# Substitutions in an antibody Fv against a ubiquitin Mut7-C protein

The target is a ubiquitin Mut7-C domain-containing protein from Rhodospirillales.

Target sequence: MNLTVKLFASFAQYLPPEAKKQTMSVDVDEGVRVGQVLLQCGVPLDECRLVIINGITHTNPAFSLEMELFPGDTLAVLPKVH

Starting Fv, numbered sequentially along each chain: VH: EVQLQESGPGLVKPSETLSLTCTVSGFSLSDHRVSWVRQPPGKGLEWLGVMLLLGVAFYNSVFKSRLTISKDNSKNQVSLKLSSVTAADTAVYYCARIDKKDRAFDYWGQGTLVTVSS VL: DIVLTQSPDSLAVSLGERATINCRASESLSIEGQSFLHWFQQKPGQPPKLLIYRASNRASGIPDRFSGSGSRTDFTLTISSLQAEDVAVYYCHQDFDLPWTFGGGTKVEIK

Backbone model:
Amino acid sequence: MNLTVKLFASFAQYLPPEAKKQTMSVDVDEGVRVGQVLLQCGVPLDECRLVIINGITHTNPAFSLEMELFPGDTLAVLPKVH
Amino acid sequence: EVQLQESGPGLVKPSETLSLTCTVSGFSLSDHRVSWVRQPPGKGLEWLGVMLLLGVAFYNSVFKSRLTISKDNSKNQVSLKLSSVTAADTAVYYCARIDKKDRAFDYWGQGTLVTVSS
Amino acid sequence: DIVLTQSPDSLAVSLGERATINCRASESLSIEGQSFLHWFQQKPGQPPKLLIYRASNRASGIPDRFSGSGSRTDFTLTISSLQAEDVAVYYCHQDFDLPWTFGGGTKVEIK
């Protein structure tokens, strides 16, 4: 399945060189969770603060990282502020 | 049947590391998150942190610099380490399972008392 | 951090009478019609026991005299007819945002 992934702030370092507007397209197996997609991108999960799925903000990464994704979903992720 | 059991030394010296193990049965750590909660004698409940299915932990920021939670799915174990303990860390320590669907602590261990004393 | 303030700290109720326990959150615990506020019962020498999850849902095996209500910042646990076995400390808990927190507890006794 294909997903749109947006990585903001310090997470932009994990985007491929060709990415534009902090966005990339990712092909993954069906039934994957947010955290599995982010691990595939090299994002450290313990640094996640906000997960946004289809424009809906989830402030609790202890649950949001384990939410299932569906074909065509948009996933945006912001890191903790240090 | 779902069970959680805390184990570890009941007495820990100040400045040392408190180390506990939660052994689970009747469910898989690949299916359920497990959290650590403590209760000082005669006081309320205090959340310590949670171990996710994905193997990452989130901590109460009050303890984050001293606290490590880890798991071993093959041994059905979740571990807690709390470094540099003081008398304020004397408490009953519980592990609790988080329900997949309802996100509540649906099963708790019996708890283990850890006393920090010279 | 989300602070949960329980009231009263202790409550004495006659057998068969109604007990009402309040929990106020410093921030809304509700999103999309769901409230991430839970209630636990703890008897002396025992671990906490789940009573109510997501504000109003009784956990498995919990008698129907226990009910939860409320939304956003104001939540209530009600014991419609207090029984002798209901003498305990009751805690509210939120898992809406990190760190997860508990209320200070409400001790329920028989008058």
């Amino acid at each position: 399945m294909n997903l749109t992934v947006k990585l903001f702030a310090s997470f932009a370092q994990y985007l491929p060189p060709e990415a534009k507007k902090q966005t990339m397209s990712v092909d993954v197996d069906e039934g994957v969770r947010v955290g599995q997609v982010l691990l595939q991108c090299g994002v450290p999960l313990d640094e996640c603060r906000l997960v946004i799925i289809n424009g809906i903000t989830h402030t609790n990464p202890a649950f949001s990282l384990e939410m299932e994704l569906f074909p065509g979903d948009t996933l945006a992720v912001l890191p903790k502020v240090h | 049947e779902v069970q959680l059991q805390e184990s570890g030394p009941g007495l820990v010296k100040p400045s040392e590391t408190l180390s506990l193990t939660c052994t689970v049965s009747g469910f898989s750590l690949s299916d359920h998150r497990v959290s650590w909660v403590r209760q000082p004698p005669g006081k309320g409940l205090e959340w310590l942190g949670v171990m996710l299915l994905l193997g990452v932990a989130f901590y109460n920021s009050v303890f984050k610099s001293r606290l490590t939670i880890s798991k071993d799915n093959s041994k059905n174990q979740v571990s807690l380490k709390l470094s540099s303990v003081t008398a304020a860390d004397t408490a009953v320590y519980y592990c609790a399972r988080i329900d997949k669907k309802d996100r509540a602590f649906d099963y708790w261990g019996q708890g283990t008392l850890v006393t920090v004393s010279s | 951090d989300i602070v949960l303030t329980q009231s009263p700290d202790s409550l004495a109720v006659s057998l068969g009478e109604r007990a009402t326990i309040n929990c106020r959150a410093s921030e809304s615990l509700s999103i999309e019609g769901q409230s991430f506020l839970h209630w636990f019962q703890q008897k002396p020498g025992q671990p906490p026991k789940l009573l109510i999850y997501r504000a109003s849902n009784r956990a498995s095996g919990i008698p129907d005299r226990f009910s939860g209500s409320g939304s956003r910042t104001d939540f209530t646990l009600t014991i419609s007819s207090l029984q002798a076995e209901d003498v305990a400390v009751y805690y509210c808990h939120q898992d809406f945002d990190l760190p997860w927190t508990f209320g200070g507890g409400t001790k329920v006794e028989i008058k």

Every structure, and every gain, loss or lack of change in binding described here, is a computational estimate rather than a measurement.

## 1. H:L52F/H:F58W/H:R103Y

The variant H:L52F/H:F58W/H:R103Y is predicted to bind much more weakly than the start (H: and L: mark the binder's heavy and light chains; target residues have no prefix). Originally, H:L52 lies against target A62 and E66, H:F58 covers D46, P61, A62 and L65, and H:R103 rests on F63. The variant cannot be placed reliably on the target. Larger rings may crowd the interface, but no single substitution can be blamed.

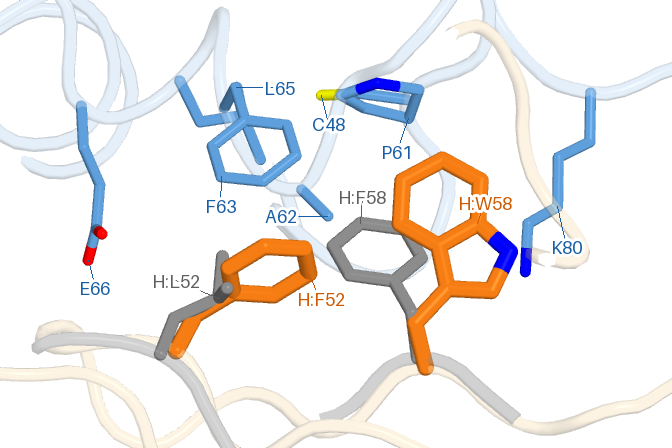
H:F58W and H:L52F laid onto the earlier pose near target P61, A62, L65 and E66, with old side chains gray, new ones orange and target residues blue. Only one of the repeated predictions is pictured each time, with dashes for its possible hydrogen bonds; the discussion ignores those that don't recur across predictions.

## 2. H:R33Y

On its own, H:R33Y is predicted to weaken binding greatly. This CDR-H1 arginine forms a salt bridge with target E66, hydrogen-bonds to the A62 backbone and touches F63. Tyrosine cannot supply the positive charge, which may be why no dependable complex emerges.

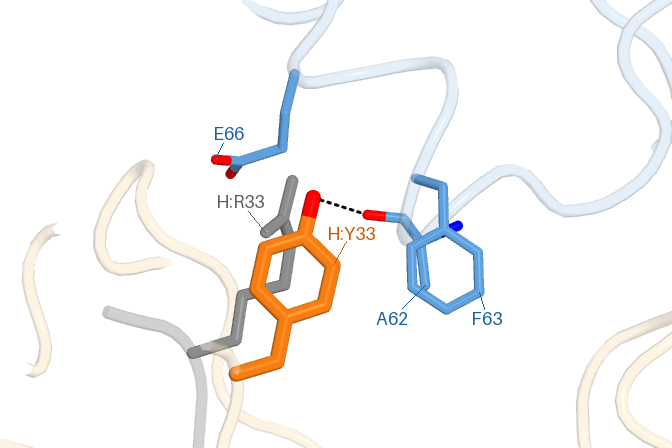
H:R33Y beside target A62, F63 and E66.

## 3. H:L52R/H:V56R/H:R103E

H:L52R/H:V56R/H:R103E is a much poorer predicted binder. It puts charges where H:L52 meets target A62 and E66 and where H:V56 meets L45 and D46, and it reverses the charge beside F63. Burying charge may cost more than the nearby acids repay, though there is no reliable structure to check this against.

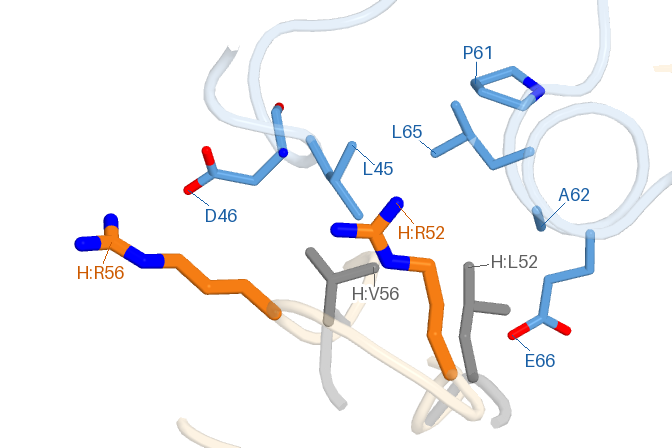
H:L52R and H:V56R laid onto the earlier pose near target L45, D46, A62 and E66.

## 4. H:L53N

With H:L53N, the Fv is expected to be a weaker binder, so the start remains the running best. Asparagine keeps this CDR-H2 position's backbone hydrogen bond and packing with target E66, and H:L52 even gains contact with L65. The contacts do not explain the decline.

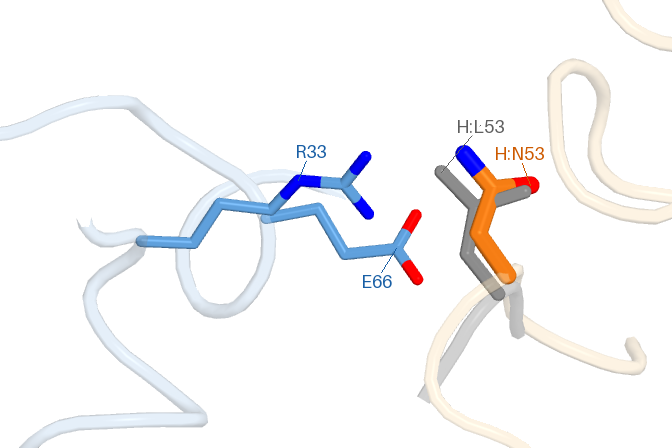
H:L53N with target R33 and E66.

## 5. L:W100M

L:W100M is predicted to strengthen binding and becomes the running best. The CDR-L3 tryptophan touches target A62 and F63, whereas methionine touches only F63. Nearby, the L:F96 backbone gains a hydrogen bond to T59, and L:L98 reaches N60. A slimmer, flexible side chain may let the loop settle against the target while still giving F63 a nonpolar partner.

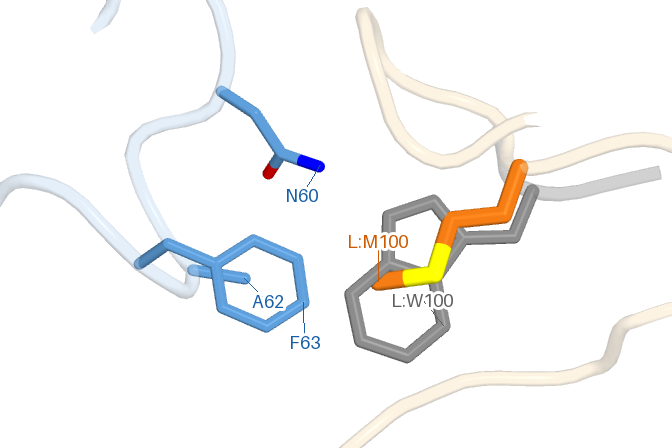
L:W100M near target N60, A62 and F63.

## 6. H:R103E/L:D97E/L:M100Y

The combination H:R103E/L:D97E/L:M100Y is predicted to bind far more weakly than the running best. Beforehand, H:R103 and L:M100 both contact target F63, and L:D97 forms a salt bridge with R49. An acid and a bulky ring could disturb the packing around F63, and the longer L:E97 could shift the salt bridge. The modelled complex is too uncertain to separate these possibilities.

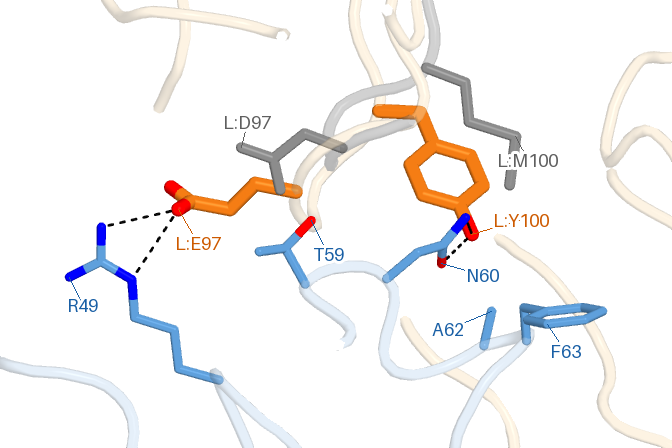
L:M100Y and L:D97E with target R49, T59, N60 and F63.

## 7. H:R103G

H:R103G makes a much poorer predicted binder. Glycine leaves this CDR-H3 position without a lasting target contact, and H:I98, L:D95 and L:M100 lose F63 as well. The side chain at H:103 therefore seems to support a whole cluster around that ring, and glycine's backbone freedom may loosen the loop further.

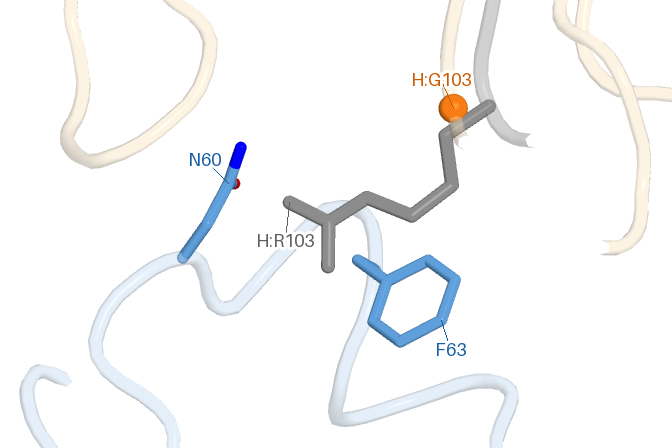
H:R103G near target N60 and F63.

## 8. H:R103F

The H:R103F variant is expected to be a weaker binder. Phenylalanine still meets target F63, while L:I31 gains contact with T59 and L:E32 hydrogen-bonds to T57. However, H:V56 loses L45 and H:F58 loses D46. The Fv may be tilting toward its light chain, giving up contacts worth more than those it gains.

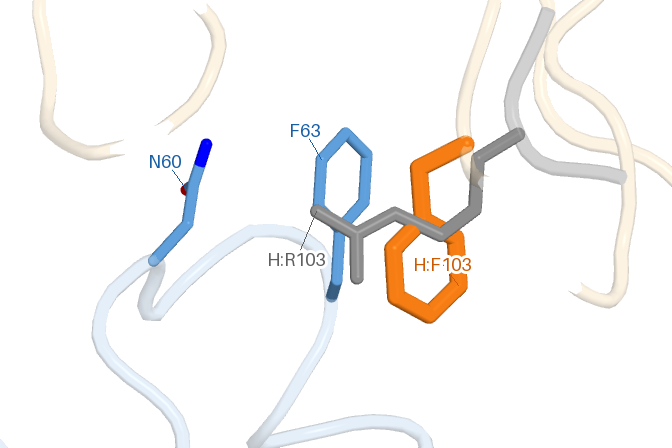
H:R103F beside target N60 and F63.

## 9. H:L54Y

H:L54Y is predicted to weaken binding. Leucine sits against target G35, Q36 and E66. Tyrosine keeps the E66 contacts but leaves G35 and Q36 to pack and hydrogen-bond with target R33. The light chain gains hydrogen bonds to T57 and N60, yet H:V56 again loses L45 and H:F58 loses D46. Extra hydrogen bonds apparently do not make up for the lost CDR-H2 packing.

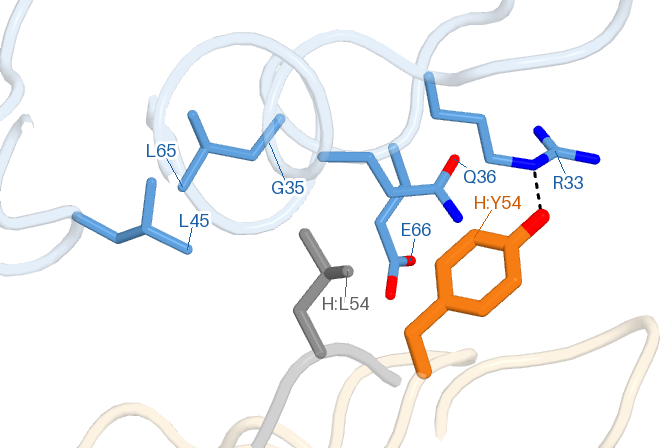
H:L54Y among target R33, G35, Q36 and E66.

## 10. H:L52I

With H:L52I, the Fv is predicted to bind more tightly, and the substitution joins L:W100M in the running best. Isoleucine keeps target A62 and E66 and adds L65. It is the same size as leucine but branches nearer the backbone, which may fit this helical surface better. Reaching L65 is no guarantee, since that contact also appears with H:L53N.

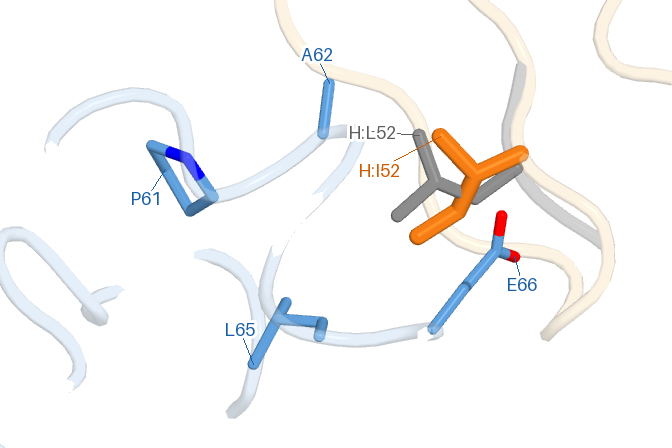
H:L52I with target P61, A62, L65 and E66.

## 11. L:D95R

L:D95R gives a poorer predicted binder. Like aspartate, arginine hydrogen-bonds to target N60 through its backbone and touches F63. Elsewhere, the framework residue H:K64 comes close to target K80. Repulsion between those lysines may contribute, but the contacts at L:95 itself offer no explanation.

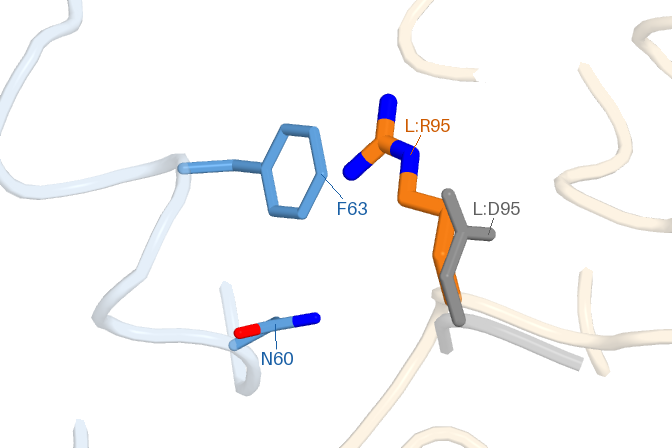
L:D95R near target N60 and F63.

## 12. H:R103S

The variant H:R103S is predicted to bind more weakly. Serine retains contact with target F63, and L:I31 picks up T57. The surrounding cluster survives, as it does not with glycine, but serine may cover the ring less well than arginine. Size cannot be the whole story, because phenylalanine also falls short.

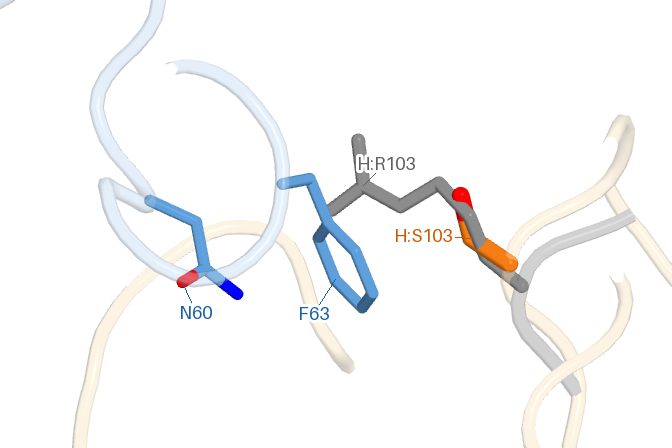
H:R103S with target N60 and F63.

## 13. H:L53A/H:R103Y/L:F96M

H:L53A/H:R103Y/L:F96M is expected to be a stronger binder, and all three substitutions enter the running best. H:A53 and L:M96 give up packing against target E66 and T59, respectively, but keep their backbone hydrogen bonds to them. H:Y103 takes over the contact with F63.

Tyrosine may suit that site by combining a flat surface with a polar tip, as arginine does, but none of the three is tested alone. H:R103Y also appears in variant 1, so a poor combination need not rule out each of its parts.

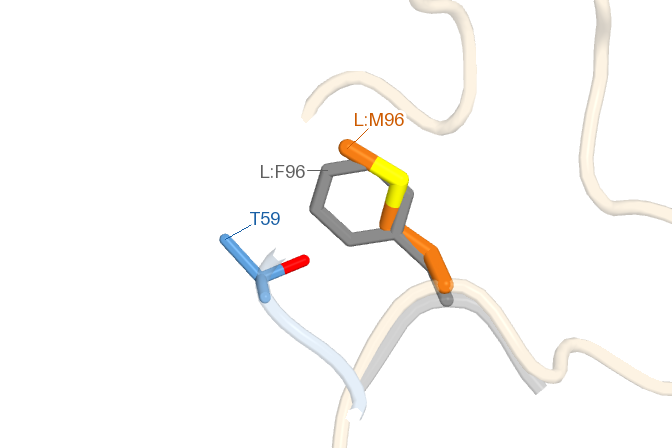
L:F96M beside target T59.

## 14. L:D95S

L:D95S is predicted to leave binding about unchanged, and the running best keeps aspartate. Serine preserves both the backbone hydrogen bond to target N60 and the contact with F63. The negative charge therefore seems dispensable, although the large, positive arginine is disfavored.

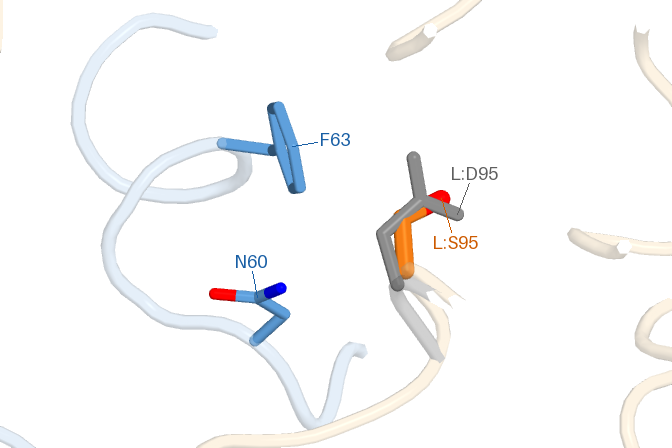
L:D95S with target N60 and F63.

## 15. H:F58S

H:F58S is predicted to weaken binding sharply. The phenylalanine ring spans target D46, P61, A62 and L65, a surface that small, polar serine cannot cover. The variant has no well-defined binding position, which suggests that this ring anchors the interface.

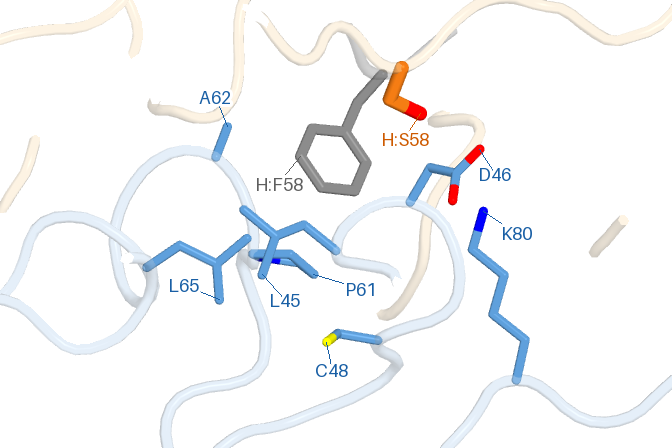
H:F58S among target D46, P61, A62 and L65.

## 16. H:I52L/H:V56R/H:Y103E

H:I52L/H:V56R/H:Y103E is a far poorer predicted binder, so the running best stands. It undoes the favorable isoleucine, puts arginine where valine meets target L45 and D46, and replaces the ring beside F63 with an acid. No trustworthy complex results. Every variant with glutamate at H:103 or arginine at H:56 fares this way, but neither is ever tried alone.

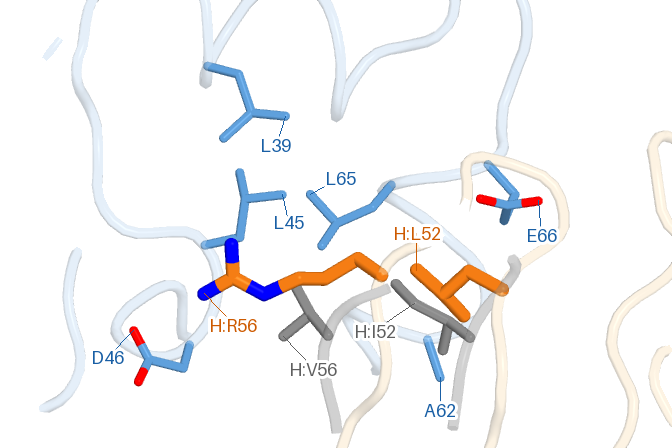
H:I52L and H:V56R near target L45, D46, A62, L65 and E66.

## The final design and what the target favors

The best design is variant 13, which carries H:L52I/H:L53A/H:R103Y/L:F96M/L:W100M. It is predicted to bind far more tightly than the start, and its interface is modelled with confidence.

Final sequence: VH: EVQLQESGPGLVKPSETLSLTCTVSGFSLSDHRVSWVRQPPGKGLEWLGVMIALGVAFYNSVFKSRLTISKDNSKNQVSLKLSSVTAADTAVYYCARIDKKDYAFDYWGQGTLVTVSS VL: DIVLTQSPDSLAVSLGERATINCRASESLSIEGQSFLHWFQQKPGQPPKLLIYRASNRASGIPDRFSGSGSRTDFTLTISSLQAEDVAVYYCHQDMDLPMTFGGGTKVEIK

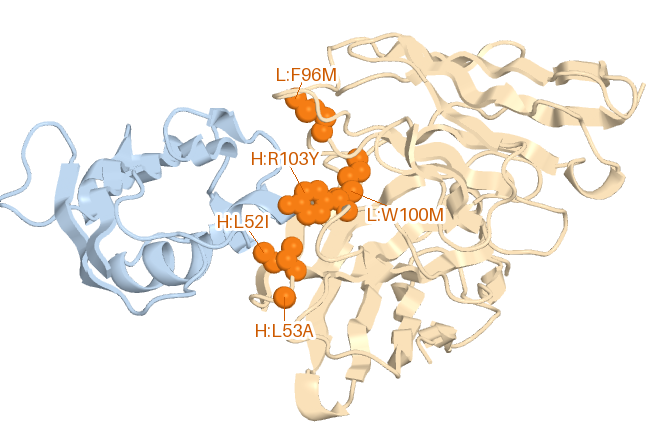
The whole final complex, with the target pale blue, the binder pale orange and side chains that differ from the start as orange spheres.

The predictions favor close nonpolar packing on the target stretch from P61 to E66 and its neighbors. That means phenylalanine at H:58, isoleucine at H:52, leucine at H:54 against G35 and Q36, and the retained valine at H:56 against L45 and D46. Arginine at H:33, paired with E66, appears especially important. L:D97 pairs with R49, though its contribution is never isolated.

Around target F63, the favored cluster includes H:I98, methionine rather than tryptophan at L:100, and arginine at H:103, or tyrosine in the company of H:A53 and L:M96. Positions H:53, L:95 and L:96 hydrogen-bond through their backbones and accept some changes of side chain, though H:N53 and L:R95 are disfavored.

The predictions argue most strongly against tyrosine at H:33, serine at H:58 and glycine at H:103. They also discourage phenylalanine or serine at H:103, combinations that add bulk or charge to the CDR-H2 patch or an acid beside F63, and new hydrogen bonds that come at the cost of packing on L45 and D46.